Reshaping a nanobody against a putative transcriptional regulator

The surface covered by the nanobody was built mostly from helices and the short loops that followed them, and it mixed charged and polar side chains with a few leucines and isoleucines. It belonged to a putative transcriptional regulator from Thermoanaerobacteraceae, of which the sequence used may be a single domain.

Target: MKNTKRINLIRIRKNNGLKVKDIANLLGISMSHYYKIEEGIRNPNLETSIKLSKILGSTIEELFSIDKLDDSSQKAV

Starting nanobody: QVQLQESGGGLVQAGGSLRLSCAASGSTSNIYRRGWYRQAPGKQRELVAHSDRDGFPLYADSVKGRFTISRDNAKNTVYLQMNSLKPEDTAVYYCNAISKIGSYDRERYWGQGTQVTVSS

Structure prediction before any mutation:
């Protein structure tokens, strides 16, 4: 089964120069837990989402919106 | 462009304290994150502390309770107060700044590094 990978979150983290180890440590969660969030297997709770927004300099929408290339009409989220 | 200059490193005995400074100059208006990283010889660079503007300082577990990040906006300077230093804290410390240049794009800036050596 394939979950929706969070491509925007991953791109923004890498452009911040943060390894998974670094961001997981800043969030106070395990690397495995954080990796599952990036892979779309797990949803962040509100506290984690707010911390990510501050750490990465992005809105929650920028980090977690679904931007699928199979339908361009869905870009208005 | 942003230039970062660290200062305040040096040699200190275990249990001692140091305060690092990182002054930023240039086009700093889009900087939203300032942090400190460190790299010991033969090891990967690791994040030590991060600060967004003023409301959310985060620390690596290895330094939590011993290190404090703070800043002076008038001097465009970020500080790392390092207390209860241990030999394992010995590293080159780099300050870091990140600016937002688009929804997904970032510009990362690094200082040249300052050596911290903690003798036993």
């Amino acid at each position: 089964m394939k979950n929706t990978k969070r491509i925007n979150l991953i791109r923004i983290r890498k452009n911040n120069g943060l390894k998974v180890k670094d961001i997981a440590n800043l969030l106070g969660i395990s690397m495995s837990h954080y990796y599952k969030i990036e892979e779309g297997i797990r949803n962040p709770n509100l506290e984690t989402s707010i911390k990510l927004s501050k750490i990465l300099g992005s809105t929650i929408e920028e980090l977690f919106s679904i931007d699928k290339l199979d339908d361009s009409s869905q870009k208005a989220v | 462009q942003v230039q970062l200059q660290e200062s305040g490193g040096g040699l200190v005995q275990a249990g001692g304290s140091l305060r690092l400074s990182c002054a930023a100059s240039g086009s700093t208006s889009n900087i939203y994150r300032r942090g400190w990283y460190r790299q010991a010889p033969g090891k990967q660079r690791e994040l030590v502390a991060h600060s967004d503007r003023d409301g959310f300082p985060l620390y690596a577990d290895s330094v939590k309770g011993r290190f404090t990040i703070s800043r002076d906006n008038a001097k465009n300077t970020v500080y790392l107060q390092m207390n209860s230093l241990k030999p394992e804290d010995t590293a080159v410390y780099y300050c870091n700044a990140i600016s937002k240049i688009g929804s997904y794009d970032r510009e990362r800036y690094w200082g040249q590094g300052t050596q911290v050596t903690v003798s036993s």

Residues were numbered sequentially along each chain, without an antibody numbering scheme. All structures and all effects on binding were computed, and none was measured. Each round made one or two substitutions in the working design, the best nanobody so far, and was judged against it.

In round 1, binding after R106S was predicted to be worse than that of the working design. The CDR3 arginine had lain against target N15 and hydrogen-bonded to target S58 and the backbone of L56 and G57. Serine was probably too short to span these partners, although the variant gave no reliable pose in which to check.

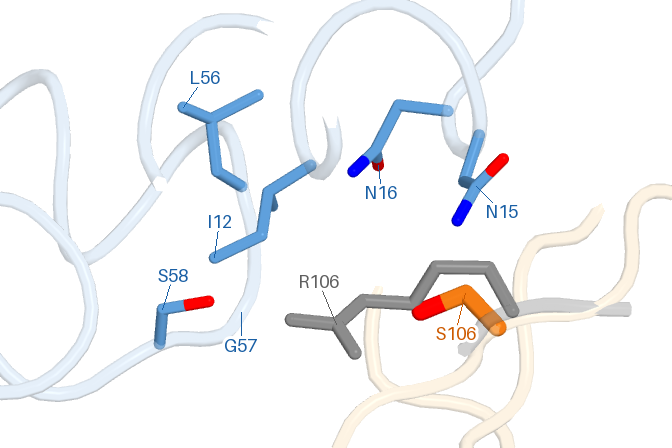
R106S laid onto the earlier pose near target N15, L56, G57 and S58, with the old side chain gray, the new one orange and target residues blue. Here and below, any dashes link polar atoms that lie close in one sampled model; a bond that most other predictions lack is treated as absent in the text.

In round 2, R106G likely disfavored complex formation. Glycine removed the same side chain entirely, and again the complex could not be modelled with confidence. Both results suggested that arginine's reach and multiple hydrogen-bond donors suited this target loop.

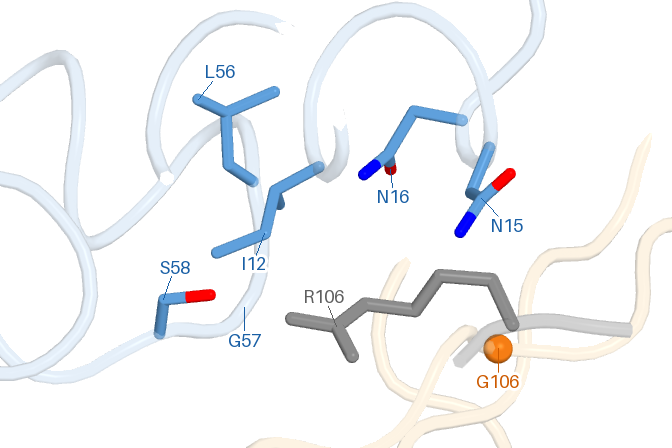
R106G laid onto the earlier pose near target N15, L56, G57 and S58.

In round 3, the D105E variant was predicted to recognize the target about as well as before. Glutamate preserved the salt bridge that this CDR3 aspartate had made with target R11, so the extra methylene appeared to be tolerated. Binder R33 lost a hydrogen bond to the backbone of target I55. The substitution was not kept.

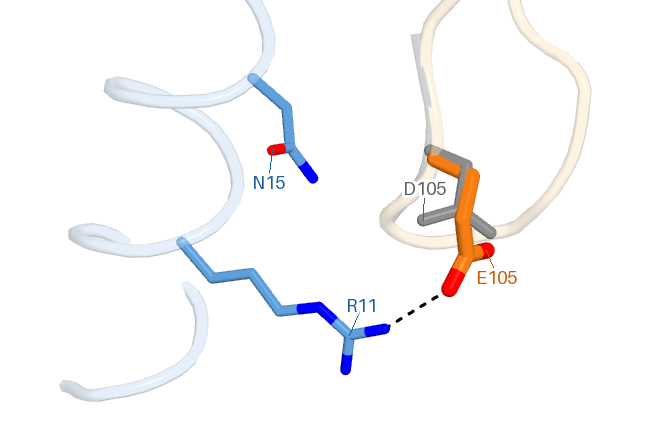
D105E beside target R11 and N15.

In round 4, predicted binding after L58F+S103R was better than that of the working design. In CDR2, leucine had packed against target L26 and I55, whereas phenylalanine lay against K51, K54 and I55. In CDR3, serine's hydrogen bond to target E62 gave way to arginine packing against that residue. An aromatic ring can cover the hydrocarbon stems of lysines, and arginine complements an acidic surface, so either could have helped. Both were carried forward.

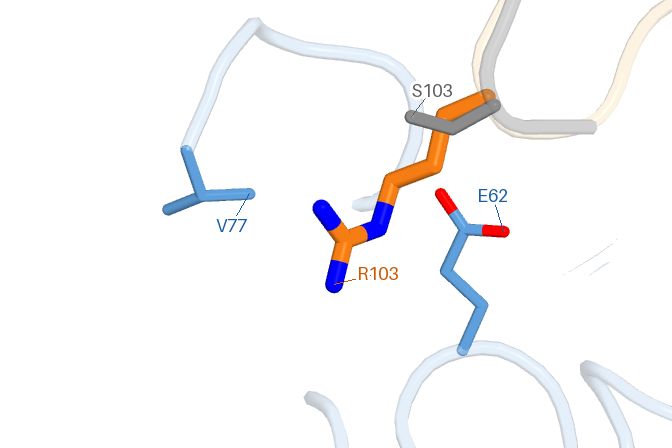
S103R, from L58F+S103R, with target E62 and V77.

In round 5, Y32N likely favored complex formation by a large margin. The CDR1 tyrosine had hydrogen-bonded to target N16 and the backbone of L56, and packed on L56 and G57, while asparagine made no persistent contact. Neighboring binder R33 took up packing on target L56 and G57 and a hydrogen bond to the L56 backbone, but gave up contacts with the N16 backbone and L18. Binder I98 also left target N16. Removing the ring may have let CDR1 settle more comfortably, though the contacts alone did not explain so large a gain. Y32N joined the working design.

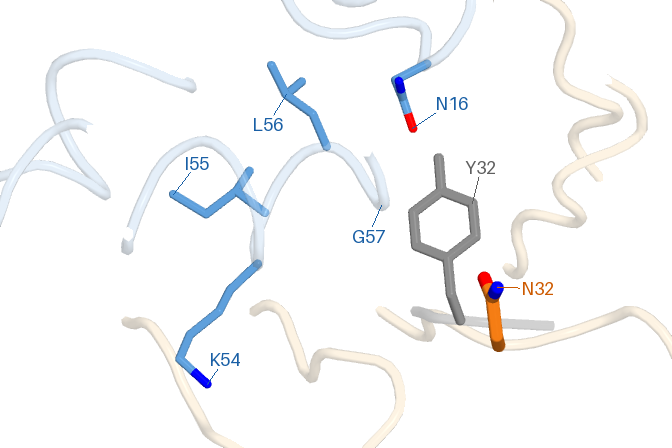
Y32N near target N16, L56 and G57.

In round 6, predicted recognition of the target was far poorer in the R106Y variant. Tyrosine packed on target I12 and N15 and still hydrogen-bonded to S58, but it lost arginine's packing on N16 and its bonds to the backbone of L56 and G57. Binder R108 also lost a bond to the backbone of target N15. Since small and large replacements had all failed, arginine's hydrogen bonding seemed to matter more than bulk.

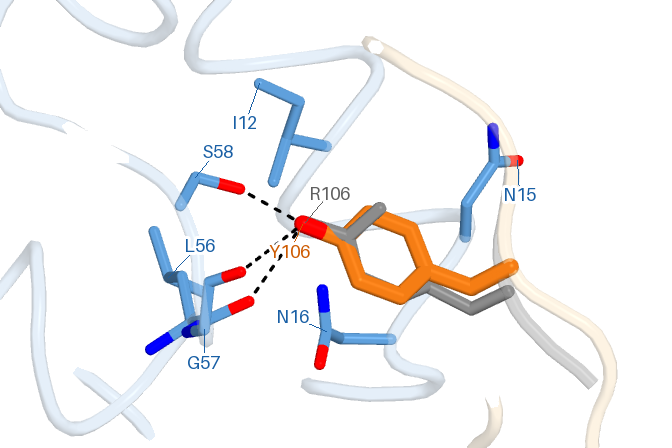
R106Y among target I12, N15, L56, G57 and S58.

In round 7, binding after H50N+R103G was computed to be far worse than that of the working design. The CDR2 histidine had packed on target L26 and I55 and hydrogen-bonded to the I55 backbone. The arginine, by this stage, formed a salt bridge with target E61 as well as resting on E62. No dependable pose emerged, and the cost could not be divided between the two sites.

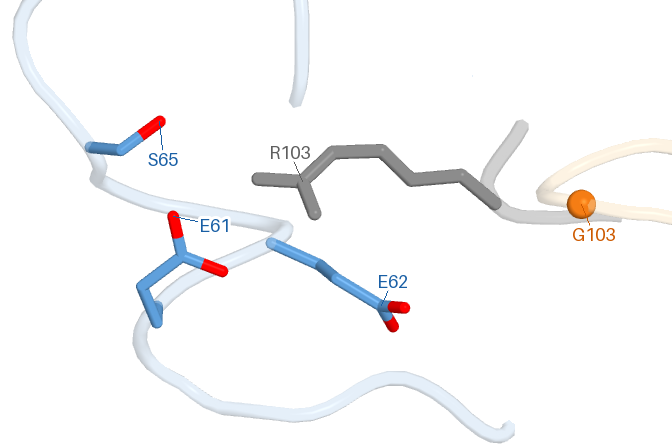
R103G, from H50N+R103G, laid onto the earlier pose near target E61 and E62.

In round 8, D105W+R106S likely disfavored complex formation strongly. The aspartate now only grazed target N15, whereas the arginine still bonded to the target loop from L56 to S58. The variant could not be placed reliably. Because R106S had already been harmful alone, the result said little about tryptophan.

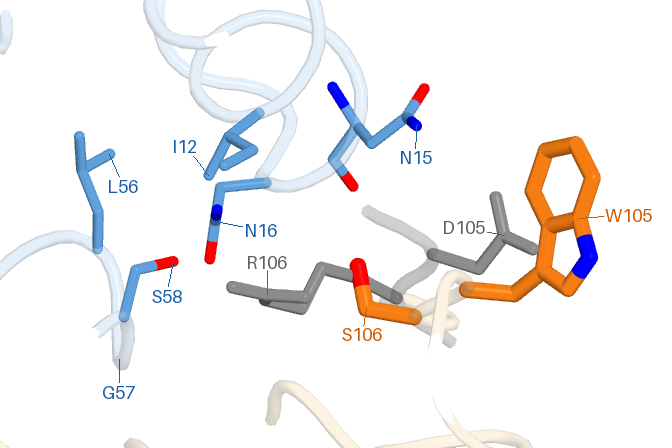
D105W+R106S laid onto the earlier pose near target N15, L56, G57 and S58.

In round 9, the D52Y variant was predicted to recognize the target far more poorly. This CDR2 aspartate had packed against target K54 and formed a salt bridge with it. Tyrosine removed the charge and added a large ring that may have crowded the site, but there was no trustworthy pose to show this.

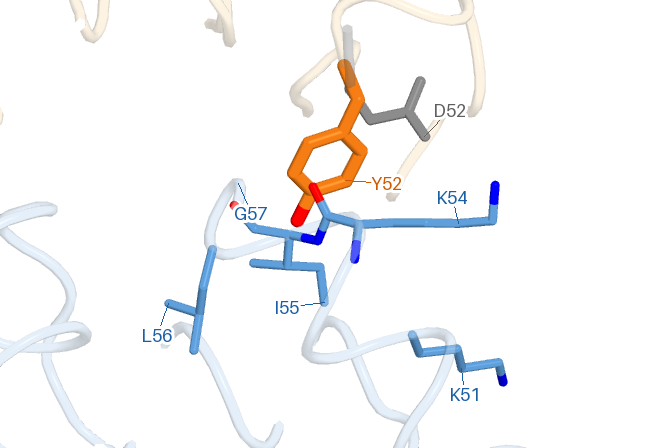
D52Y laid onto the earlier pose near target K51, K54 and I55.

In round 10, predicted binding after Y104I was far worse than that of the working design. Isoleucine packed on target N8, R11 and I12, as the CDR3 tyrosine had, but the hydrogen bond from its backbone to target N15 disappeared. Contacts shifted elsewhere too: binder R33 lost its bond to target L56 and binder L47 its bond to target D22, while binder N32, I98 and D105 gained contacts. A side chain branched next to the backbone may have distorted the loop.

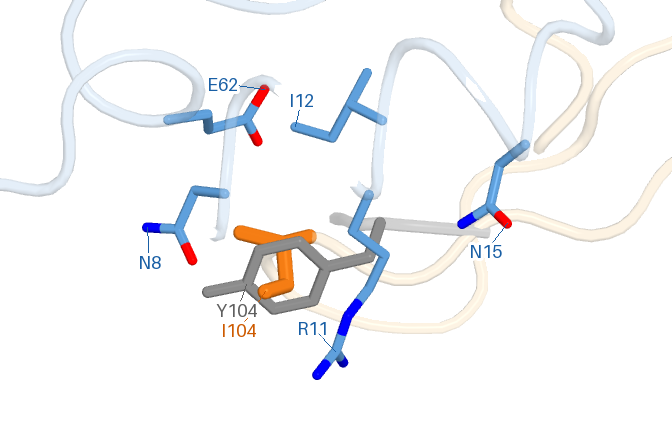
Y104I against target N8, R11, I12 and N15.

In round 11, R33T likely favored complex formation. The CDR1 arginine had hydrogen-bonded to target N16 and the backbone of I55 and L56, and packed on L56 and G57. Threonine only brushed target K54, I55 and G57. However, binder N32 now packed on target G57 and bonded to its backbone, and binder I98 returned to target N16, although binder L47 and R108 each lost a hydrogen bond. As in round 5, a smaller CDR1 residue may have let its neighbors fit better. R33T was carried forward.

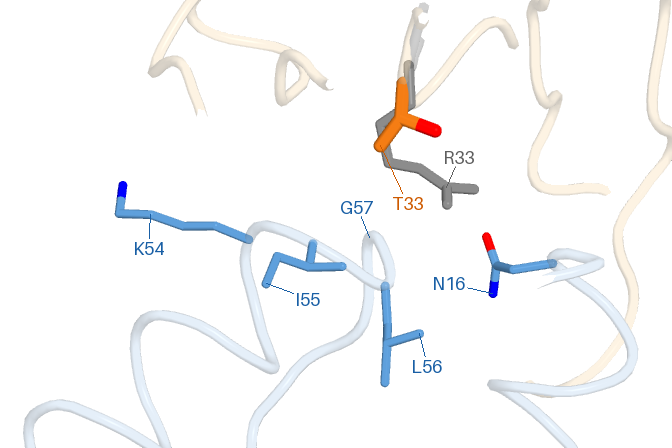
R33T near target N16, K54, I55 and G57.

In round 12, predicted recognition was poorer in the D52N variant. Asparagine, nearly the same shape as aspartate, still packed on target K54 but could not form the salt bridge. This was a cleaner test than D52Y, and it pointed to the negative charge as the useful feature.

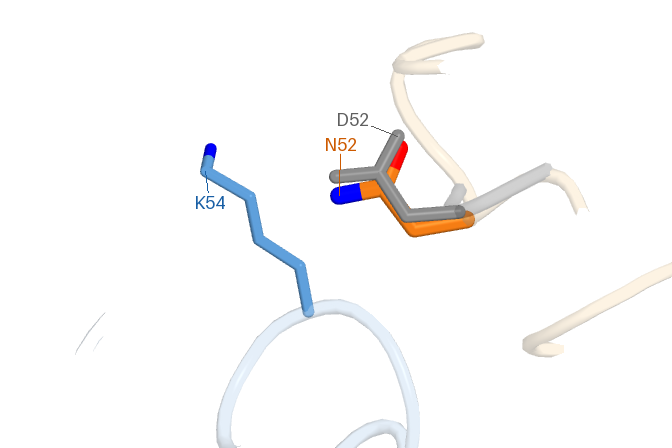
D52N beside target K54.

In round 13, binding after Y104L was predicted to be on par with that of the working design. Leucine packed on target I12 and L69, giving up N8 and R11, and retained the backbone hydrogen bond to target N15. Binder K100 gained a bond to the backbone of target G57, while binder R103 lost its salt bridge with target E61. The contrast with isoleucine suggested that backbone geometry mattered more than an aromatic ring, though the two were tested in different working designs. Tyrosine stayed.

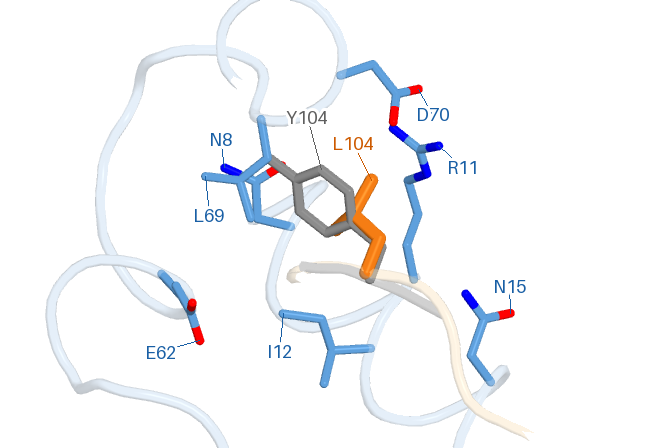
Y104L with target N8, R11, I12, N15 and L69.

In round 14, D105E, tried again in the updated design, likely left complex formation unaffected. Aspartate had made only glancing contact with target N15, and glutamate reached R11 to form a salt bridge. An exposed ion pair may gain little over the interactions of its partners with water. The substitution was again left out.

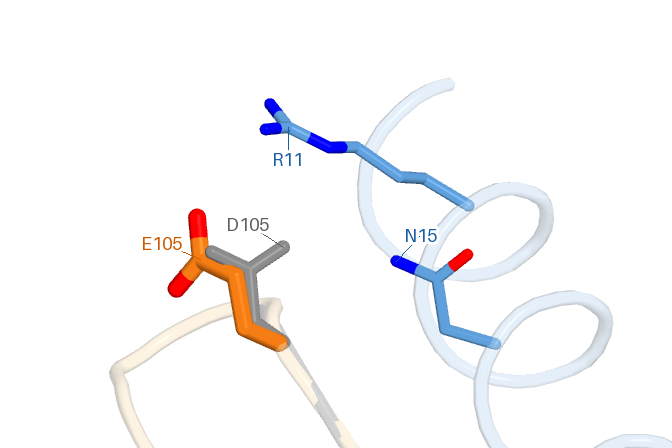
D105E with target R11 and N15.

In round 15, the N32D+D105P variant showed far poorer predicted recognition. Asparagine had packed on target G57 and hydrogen-bonded to its backbone, while binder D105 had contributed little contact. Aspartate lacks asparagine's side-chain donor, and proline could have strained CDR3 between binder Y104 and R106. With both present and no credible pose, neither explanation could be singled out.

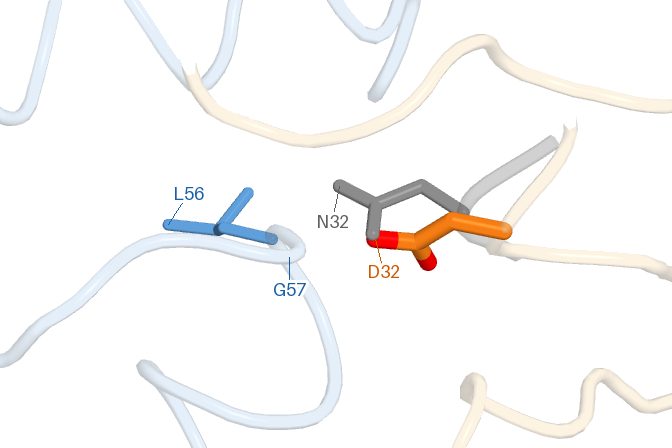
N32D, from N32D+D105P, laid onto the earlier pose near target L56 and G57.

In round 16, computed binding after F56D was worse than that of the working design. The CDR2 phenylalanine had packed on target K54. The new aspartate formed a salt bridge with that lysine, but binder D52 lost its own. The design thus appeared to have exchanged one ion pair for another while sacrificing aromatic packing.

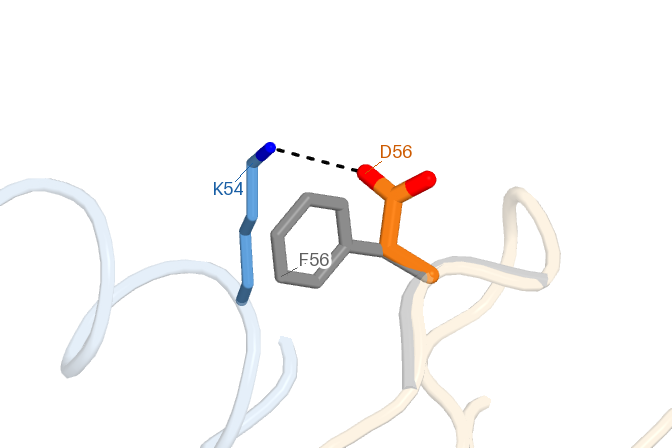
F56D beside target K54.

In round 17, F58D+Y104K likely disfavored complex formation by a wide margin. Phenylalanine had covered target L26, K51, K54 and I55, and tyrosine had covered target N8, R11 and I12. Both rings gave way to charged side chains, and no reliable pose was found. An acid beside target I55 or a lysine beside target R11 could each have been costly.

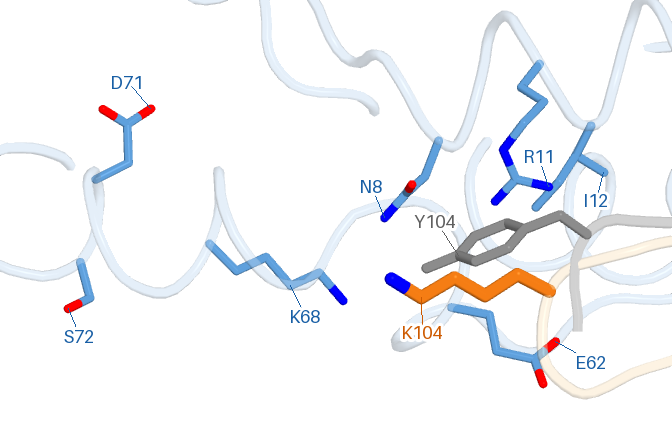
Y104K, from F58D+Y104K, laid onto the earlier pose near target N8, R11 and I12.

In round 18, predicted recognition was poorer in the F58N variant. Asparagine kept contact with target L26 but lost K51, K54 and I55. Binder D52 lost its salt bridge with target K54 and binder F56 its packing there, which new contacts from binder R53 to target K54 and G57 evidently did not offset. The large nonpolar side chain therefore seemed to support the surrounding CDR2 contacts as well as its own.

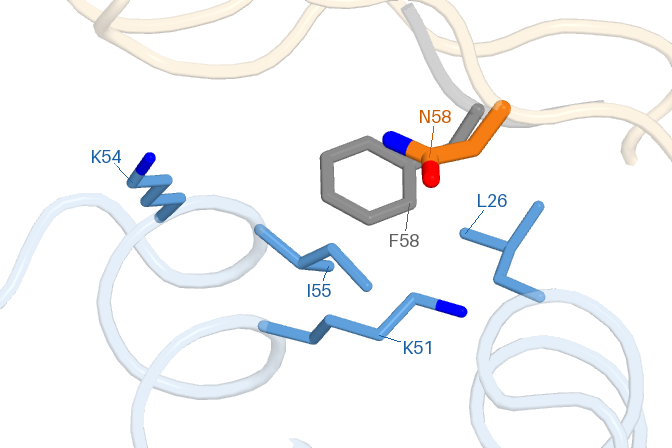
F58N with target L26, K51, K54 and I55.

The best design overall was the one reached in round 11, carrying Y32N+R33T+L58F+S103R. Its interface was modelled with confidence, and it was predicted to bind far better than the starting nanobody.

Final nanobody: QVQLQESGGGLVQAGGSLRLSCAASGSTSNINTRGWYRQAPGKQRELVAHSDRDGFPFYADSVKGRFTISRDNAKNTVYLQMNSLKPEDTAVYYCNAISKIGRYDRERYWGQGTQVTVSS

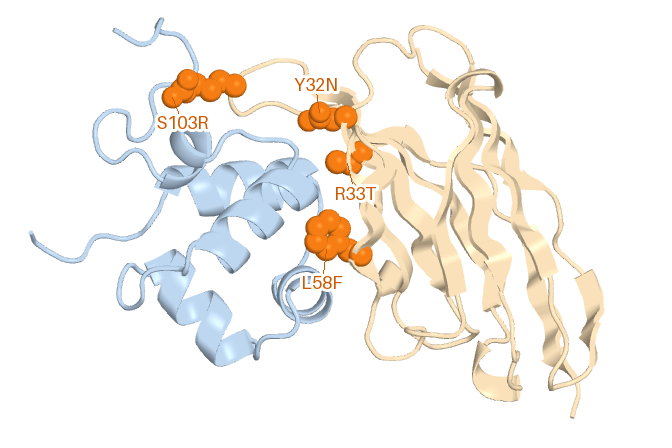
The whole final complex, with the target pale blue, the binder pale orange and side chains that differ from the start as orange spheres.

Taken together, the predictions favored a binder that covered target L26, I55 and the stems of K51 and K54 with rings. Binder F56 and F58 did this alongside H50, while an acid at binder position 52 paired with target K54. They favored arginine at binder position 106, bonding to the target loop from L56 to S58, and tyrosine or leucine at 104, packing on target I12 with the binder backbone bonded to target N15. In CDR1, the smaller N32 and T33 were preferred to tyrosine and arginine. Binder K100 and R103 complemented target E61 and E62, although neither they nor H50 were tested alone, and position 105 accepted either acid.

The changes to avoid, on these predictions, were replacing binder R106, removing the charge at 52, putting small polar residues in place of the rings at 56 and 58, and placing isoleucine at 104. A new salt bridge was not in itself a reason to expect tighter binding.